# Exploring a minibinder's interface with a Phascolarctobacterium protein

The target is a nucleotidyltransferase domain-containing protein from Phascolarctobacterium.

Target sequence: MKLGLSEKHFQLIVETLKQANIDRAVVFGSRTKGNWRENSDIDIAVFGASVNIGALGLQLDELPMPYKFDIVDYNNINSYALRDHIDRVGIEIYTK

Starting binder sequence: NESLAEQLRNLLQQFLRQVDRVIREAEAGKGISPEELRRILAWLFRNFLRQVERAIREEEARQ

In silico complex, binder last:
């Protein structure tokens, strides 16, 4: 995987996202730039009405893997720079 | 075209909306125990602080 994740870890993340009742998720940030370090954060933008990112984030942190997750709700991003970055480099990892 | 201050204010507003949502869901009887609420809120605080740190690092990199 280009994101630096094992297939096992990737599948666990996707299954957690699937159970979270969101429409879509994309990875952005350092993992999309090819310069990540082994334990770099996993930055995820989530799409959907009424997304509870706190509950999702806690579930992801409980997965048996050494990564930390940063989650943003795409529909509530007011930063043009962040939205543009996600739009340009985001790698979709889940869609409903 | 956004200043760091604007970016930080936007992050704070997003964080506060997520906190309010979790509290409202707990008040509505969505099955969130007080201990689970504490864990979710703690996660939201950590997520917010990490986003702030990233915004500052990215601003420093532009200099």
């Amino acid at each position: 995987m280009k994101l630096g994740l094992s297939e096992k870890h990737f599948q666990l993340i996707v299954e957690t996202l699937k159970q979270a009742n969101i429409d879509r998720a994309v990875v952005f940030g350092s993992r999309t730039k090819g310069n990540w370090r082994e334990n770099s954060d996993i930055d995820i933008a989530v799409f959907g009405a009424s997304v509870n990112i706190g509950a999702l984030g806690l579930q992801l942190d409980e997965l048996p893997m050494p990564y930390k997750f940063d989650i943003v709700d795409y529909n509530n991003i007011n930063s043009y720079a962040l939205r543009d970055h996600i739009d340009r480099v985001g790698i979709e990892i889940y869609t409903k | 075209n956004e200043s760091l201050a604007e970016q930080l204010r936007n992050l704070l507003q997003q964080f506060l909306r997520q906190v309010d949502r979790v509290i409202r869901e707990a008040e509505a009887g969505k099955g969130i125990s007080p201990e689970e609420l504490r864990r979710i809120l703690a996660w939201l605080f950590r997520n917010f602080l990490r986003q702030v740190e990233r915004a500052i690092r990215e601003e420093e990199a532009r200099q």

The 63-residue binder lays two helices against the target. Helix 1 runs past target loops around Asn52 and Asn78. Helix 2 covers the target helix bearing Gly54, Gly57 and Leu58, and reaches the strand containing Asp70 and Ile71.

All structures and binding effects here are computed, not measured, and may be mistaken. Each variant is compared with the template, the best design so far.

## Leucine 44 to proline, arginine 50 to lysine

What do a proline and a shorter positive side chain do in helix 2?

Result: The variant ranks far lower, with no reliable placement on the target. In the template, Leu44 rests on target Ile53 and Gly54, while Arg50 pairs with target Asp41 and Asp70. Proline probably disrupts the helix, though the lysine may also contribute.

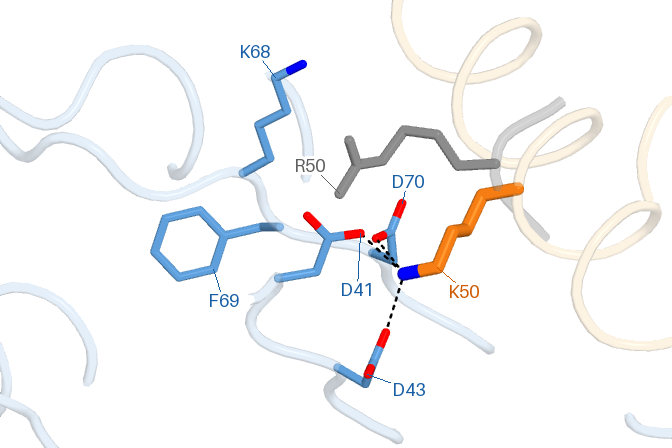
Arginine 50 to lysine near target Asp41 and Asp70, with the old side chain gray, the new one orange and target residues blue. Each close-up shows one of several predicted models, with close polar atoms joined by dashes; a bond that most other predictions lack is treated as absent in the text.

## Asparagine 10 to serine, arginine 54 to tyrosine

What if helix 1 gets a smaller side chain and helix 2 an aromatic ring?

Result: The ranking is about the same, and the template stays. Ser10 keeps contact with target Asn78 and hydrogen-bonds to the backbone there and at Ser79. Tyr54 gives up a salt bridge to target Asp43 and only grazes Lys33. Gain and loss may cancel.

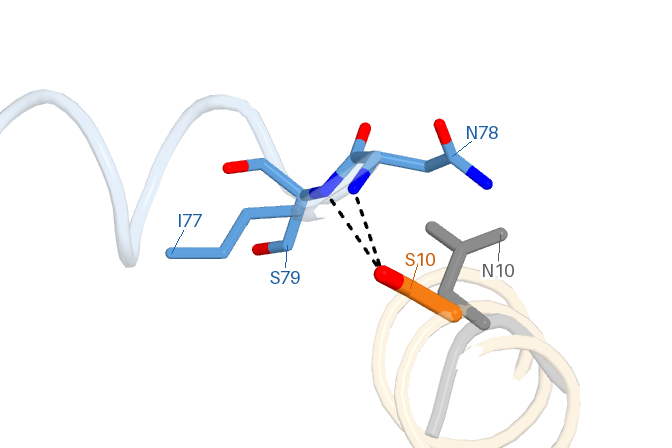
Asparagine 10 to serine beside target Asn78 and Ser79.

## Glutamine 18 to phenylalanine, arginine 46 to isoleucine

How does a hydrophobic replacement in each helix fare?

Result: A weaker binder is expected, and its position on the target is uncertain. The template's Gln18 hydrogen-bonds to the backbone of target Val51 and Ile53, which a phenyl ring cannot do. Binder Arg46 has no steady contact here, making position 18 the likelier cause.

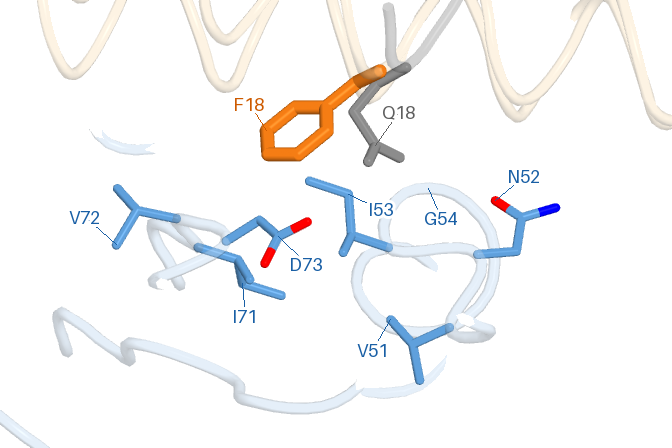
Glutamine 18 to phenylalanine near target Val51, Ile53 and Asp73.

## Asparagine 10 to tyrosine, asparagine 47 to tyrosine

What happens when a small amide on each helix becomes a large ring?

Result: This variant ranks lower and cannot be placed with confidence. In the template, Asn10 lies against target Asn78, and Asn47 hydrogen-bonds to the backbone of target Ile71. Tyrosine may be too bulky for either spot.

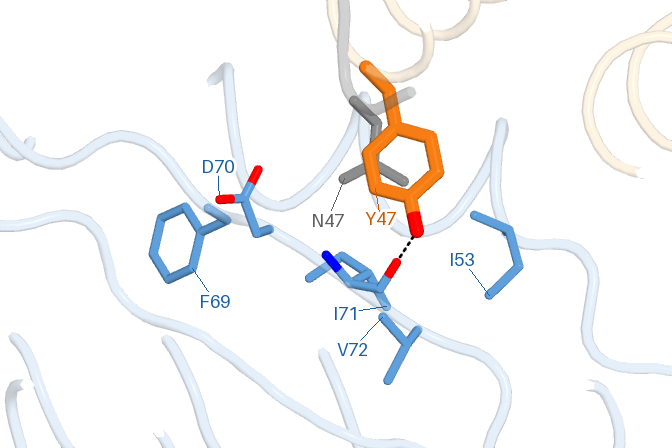
Asparagine 47 to tyrosine near target Phe69, Asp70 and Ile71.

## Isoleucine 40 to methionine, tryptophan 43 to phenylalanine

Does reshaping the hydrophobic face of helix 2 matter?

Result: The variant ranks far higher, and both replacements enter the template. Where Ile40 meets only target Gly54, the flexible Met40 also reaches Ala55 and Leu58. Phe43 loses tryptophan's hydrogen bonds to target Gly57 and Asp61 and its contact with Gly54 and Leu58, but still lies against Gly57, Asp61 and Ile71 and adds Phe69.

Glycines leave a helix surface open to close approach, and the new pair plausibly fits this one more snugly. Neither replacement can be credited alone.

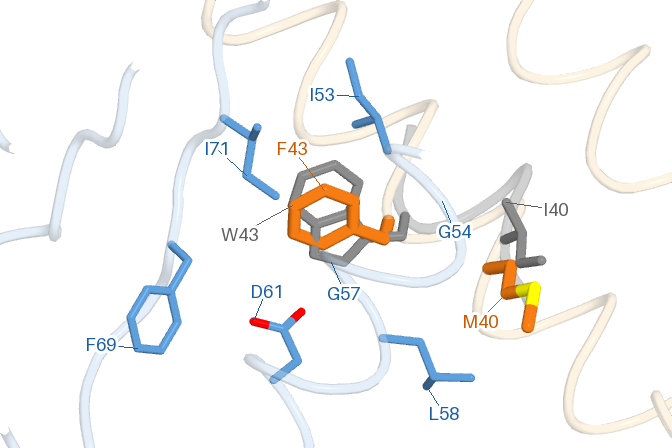
Tryptophan 43 to phenylalanine and isoleucine 40 to methionine near target Gly54, Gly57, Leu58 and Phe69.

## Glutamine 18 to phenylalanine, glutamate 36 to tyrosine

How does the new template respond to an extra ring on each helix?

Result: It is expected to be a weaker binder. Phe18 touches target Ile53 and Asp73 but forfeits glutamine's backbone hydrogen bonds. Tyr36 meets target Leu58 as glutamate does, while binder Met40 loses that contact. Both Phe18 variants rank lower, suggesting that the hydrogen bonds matter.

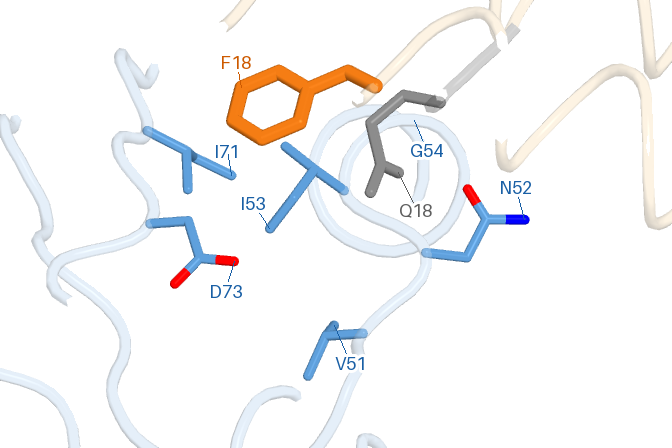
Glutamine 18 to phenylalanine beside target Val51, Ile53 and Asp73.

## Glutamine 14 to histidine, glutamate 58 to leucine

What about a polar ring in helix 1 and a nonpolar side chain late in helix 2?

Result: This pair ranks higher and is carried forward. His14 stays against target Asn76, trading a backbone hydrogen bond there for a bond to Asp73. The binder's Leu58 swaps glutamate's hydrogen bond to target Ser79 for hydrophobic contact with Leu82. Either change could explain the gain.

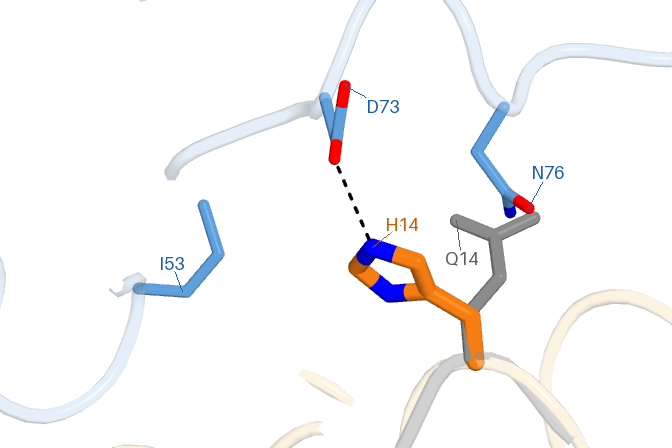
Glutamine 14 to histidine near target Asp73 and Asn76.

## Arginine 21 to lysine, arginine 39 to lysine

Can lysine stand in for an arginine on each helix?

Result: The ranking hardly moves, so the template is kept. Lys21 loses hydrogen bonds to the backbone of target Ser50 and Val51 but retains the bond to Ser50's side chain. Lys39 preserves the salt bridge to target Glu62. Arginine itself seems unnecessary at either position.

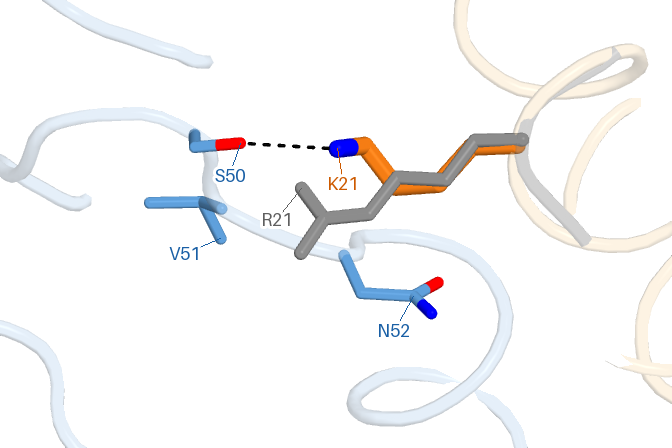
Arginine 21 to lysine beside target Ser50, Val51 and Asn52.

## Glutamate 2 to proline, arginine 21 to leucine

What follows from removing charges in the opening loop and helix 1?

Result: Predicted binding is similar, and neither replacement is adopted. Pro2 keeps contact with target Asn78 and adds Tyr80. Leu21 still leans on target Asn52 without arginine's hydrogen bonds, which suggests those bonds contribute little.

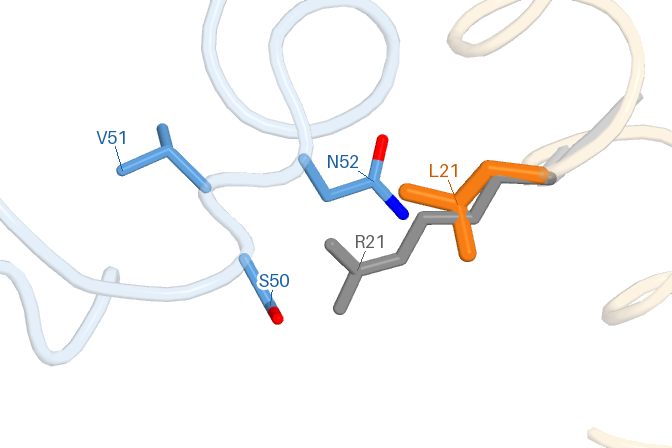
Arginine 21 to leucine near target Ser50, Val51 and Asn52.

## Glutamate 2 to lysine, arginine 46 to glutamate

What does reversing a charge in both the opening loop and helix 2 do?

Result: The variant ranks lower. Lys2 touches target Asn78 just as glutamate does. In the current template, Arg46 forms a salt bridge with target Asp61 and a hydrogen bond to Phe69's backbone, whereas Glu46 merely brushes target Lys68. Losing these links and putting a negative charge near an aspartate is the likely cost.

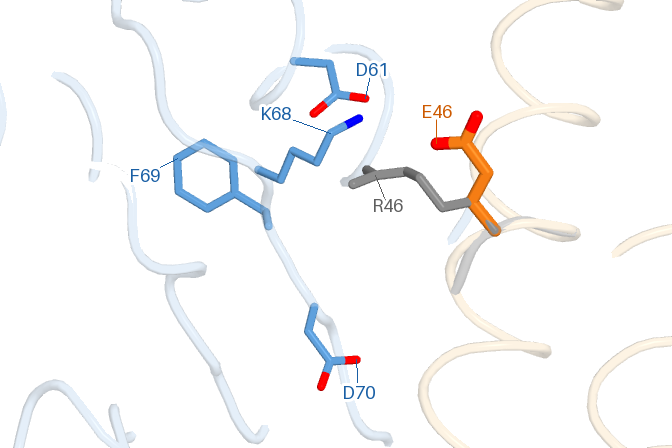
Arginine 46 to glutamate near target Asp61, Lys68 and Phe69.

## Glutamate 2 to threonine, arginine 21 to tyrosine

Do hydroxyl-bearing side chains suit these loop and helix 1 positions?

Result: The variant ranks about level with the template, which stays. Thr2 adds a hydrogen bond to the backbone of target Asn78. Tyr21 rests on target Asn52 but lacks arginine's hydrogen bonds, and binder Glu25 loses its bond to that asparagine. This edge of the interface looks tolerant.

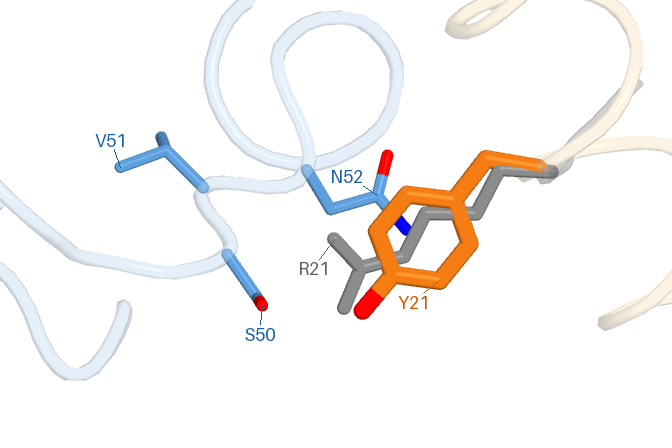
Arginine 21 to tyrosine beside target Ser50, Val51 and Asn52.

## Asparagine 1 to phenylalanine, glutamate 2 to asparagine

How much do the binder's first two residues count?

Result: Expected binding is essentially unchanged, and the template stands. Phe1 lies against target Tyr80 without asparagine's backbone hydrogen bond, while Asn2 gains one to target Asn78. A flexible chain end may accommodate many side chains.

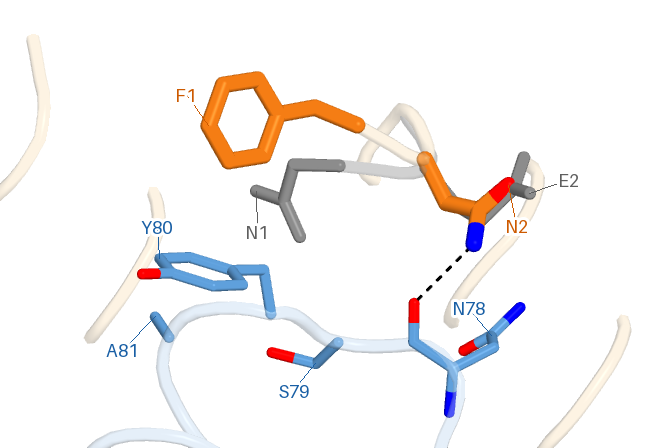
Asparagine 1 to phenylalanine and glutamate 2 to asparagine near target Asn78 and Tyr80.

## Asparagine 10 to serine, glutamine 51 to proline

What if serine in helix 1 comes with proline in helix 2?

Result: The combination ranks lower. Position 10 shifts its hydrogen bonding from target Asn76 and Asn78 to the backbone of Asn78 and Ser79. Pro51 loses glutamine's faint contact with target Ile71 and Val72, and the binder's opening loop rearranges its contacts. Since Ser10 is tolerated in an earlier variant, helix distortion by proline is the likelier cause.

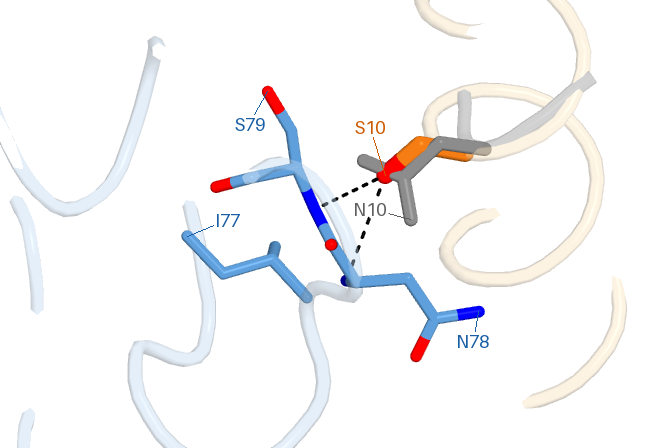
Asparagine 10 to serine near target Asn78 and Ser79, with the old binder overlaid on the new pose.

## Glutamate 6 to serine, histidine 14 to glutamine

What happens when helix 1 loses an acid and regains its original glutamine?

Result: The ranking holds steady, and the template keeps Glu6 and His14. Gln14 touches target Asn76 but lets go of Asp73. Ser6 hydrogen-bonds to target Asn78, which glutamate only skims. This hints that binder Leu58 drives the earlier gain, although Ser6 could be compensating for the histidine.

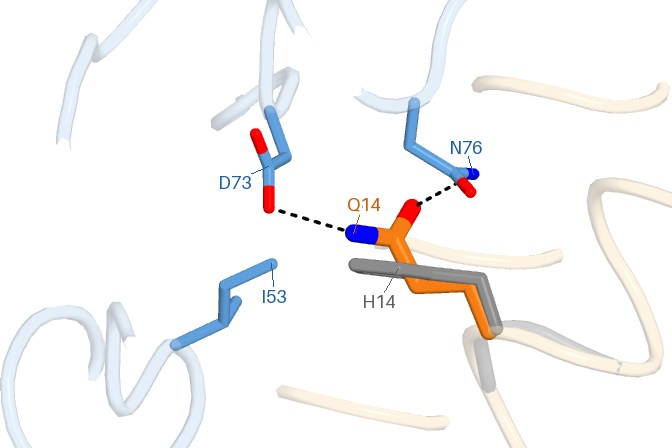
Histidine 14 to glutamine near target Asp73 and Asn76.

## Glutamine 7 to asparagine, arginine 17 to glutamine

Does shortening two polar side chains on helix 1 make a difference?

Result: The variant ranks much the same and is not carried forward. Asn7 stays against target Ser79 and adds a hydrogen bond to Asn78. Gln17 loses arginine's bond to target Asn76, so one polar contact may offset the other.

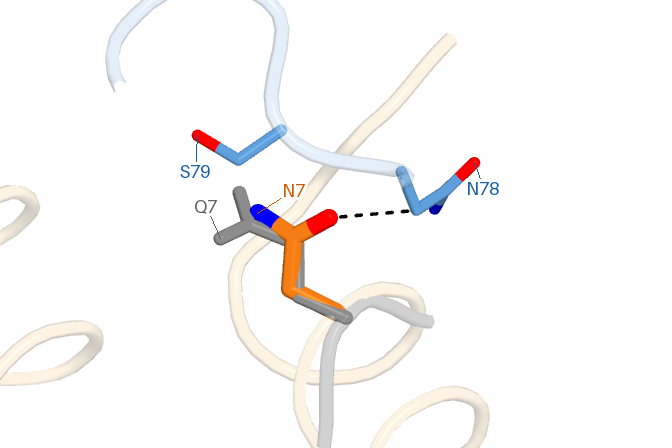
Glutamine 7 to asparagine beside target Asn78 and Ser79.

## Arginine 39 to asparagine, glutamine 51 to phenylalanine

How does helix 2 fare with one less charge and one more ring?

Result: This variant is expected to be a weaker binder. Asn39 keeps contact with target Leu58 but loses the Glu62 salt bridge. Where glutamine scarcely reaches the target, Phe51 presses against target Phe28, Asp70, Ile71, Val72 and Leu82. Contacts at the binder's opening loop shift too. The lost salt bridge or crowding by the ring could be responsible.

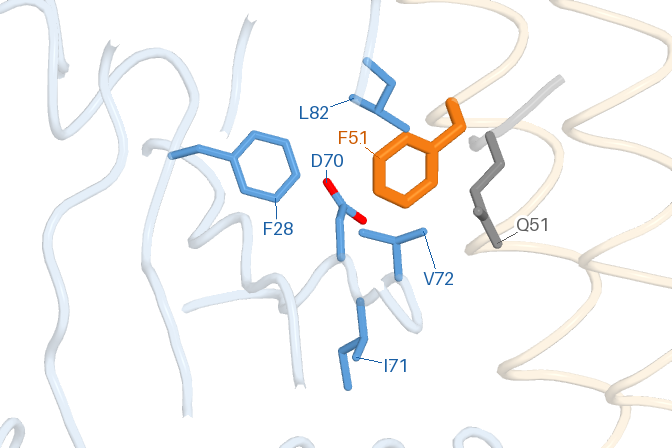
Glutamine 51 to phenylalanine among target Phe28, Asp70, Val72 and Leu82.

## Asparagine 1 to serine, arginine 39 to asparagine

What if the same replacement at 39 accompanies a smaller first residue?

Result: Predicted binding stays about level, leaving the template in place. Ser1 loses contact with target Tyr80, and Asn39 again lacks the salt bridge to target Glu62. Both contacts seem dispensable, which points to Phe51 as the previous variant's problem despite its broad packing.

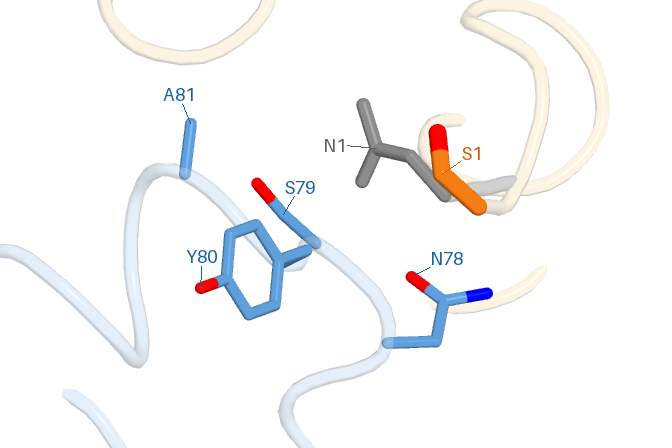
Asparagine 1 to serine near target Ser79, Tyr80 and Ala81.

## Arginine 17 to glutamine, asparagine 47 to threonine

What does a branched side chain in mid-helix 2 do alongside glutamine at 17?

Result: The variant ranks lower. Gln17 again loses its link to target Asn76, a loss tolerated earlier. Thr47 keeps the backbone hydrogen bond to target Ile71 but no longer nestles against that residue, and contacts shift along the binder's opening loop and helix 1. Threonine's shape probably fits the target strand less well.

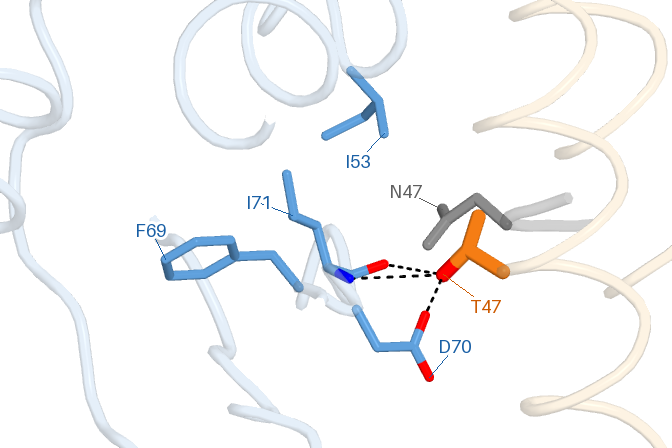
Asparagine 47 to threonine near target Phe69, Asp70 and Ile71.

## The final design

The best design overall ranks far higher than the start, and its predicted interface is confident. It carries glutamine 14 to histidine, isoleucine 40 to methionine, tryptophan 43 to phenylalanine and glutamate 58 to leucine.

Final sequence: NESLAEQLRNLLQHFLRQVDRVIREAEAGKGISPEELRRMLAFLFRNFLRQVERAIRLEEARQ

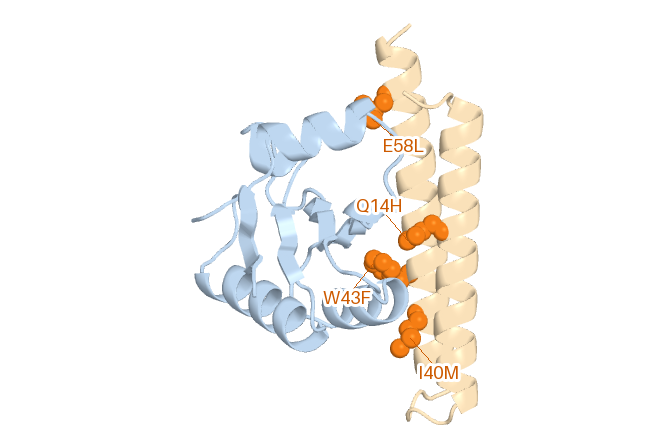
The final complex, with the target pale blue, the binder pale orange and side chains that differ from the start as orange spheres.

## What this target wants from a binder

The predictions favor a well-fitted hydrophobic face on helix 2. Binder Met40 and Phe43, together with Leu44, cover the target helix around Gly54 and Gly57 and reach Phe69 and Ile71. Leucine at binder position 58, against target Leu82, is favored in combination with His14, though the histidine appears replaceable.

Around this core, the predictions favor amides at binder positions 18 and 47 to hydrogen-bond with the target backbone. Arginine at 46 complements target Asp61, and arginines at 50 and 54 meet the target's Asp41, Asp70 and Asp43, although the case for needing those two is less clear. Binder positions 1, 2, 21 and 39 accept varied side chains.

The replacements to avoid, each inferred from paired changes, are proline within helix 2, a negative charge at 46, phenylalanine at 18 or 51, and tyrosine or threonine at 47. Extra contact alone does not make a stronger predicted binder: the side chain also has to suit the space and polarity of its spot.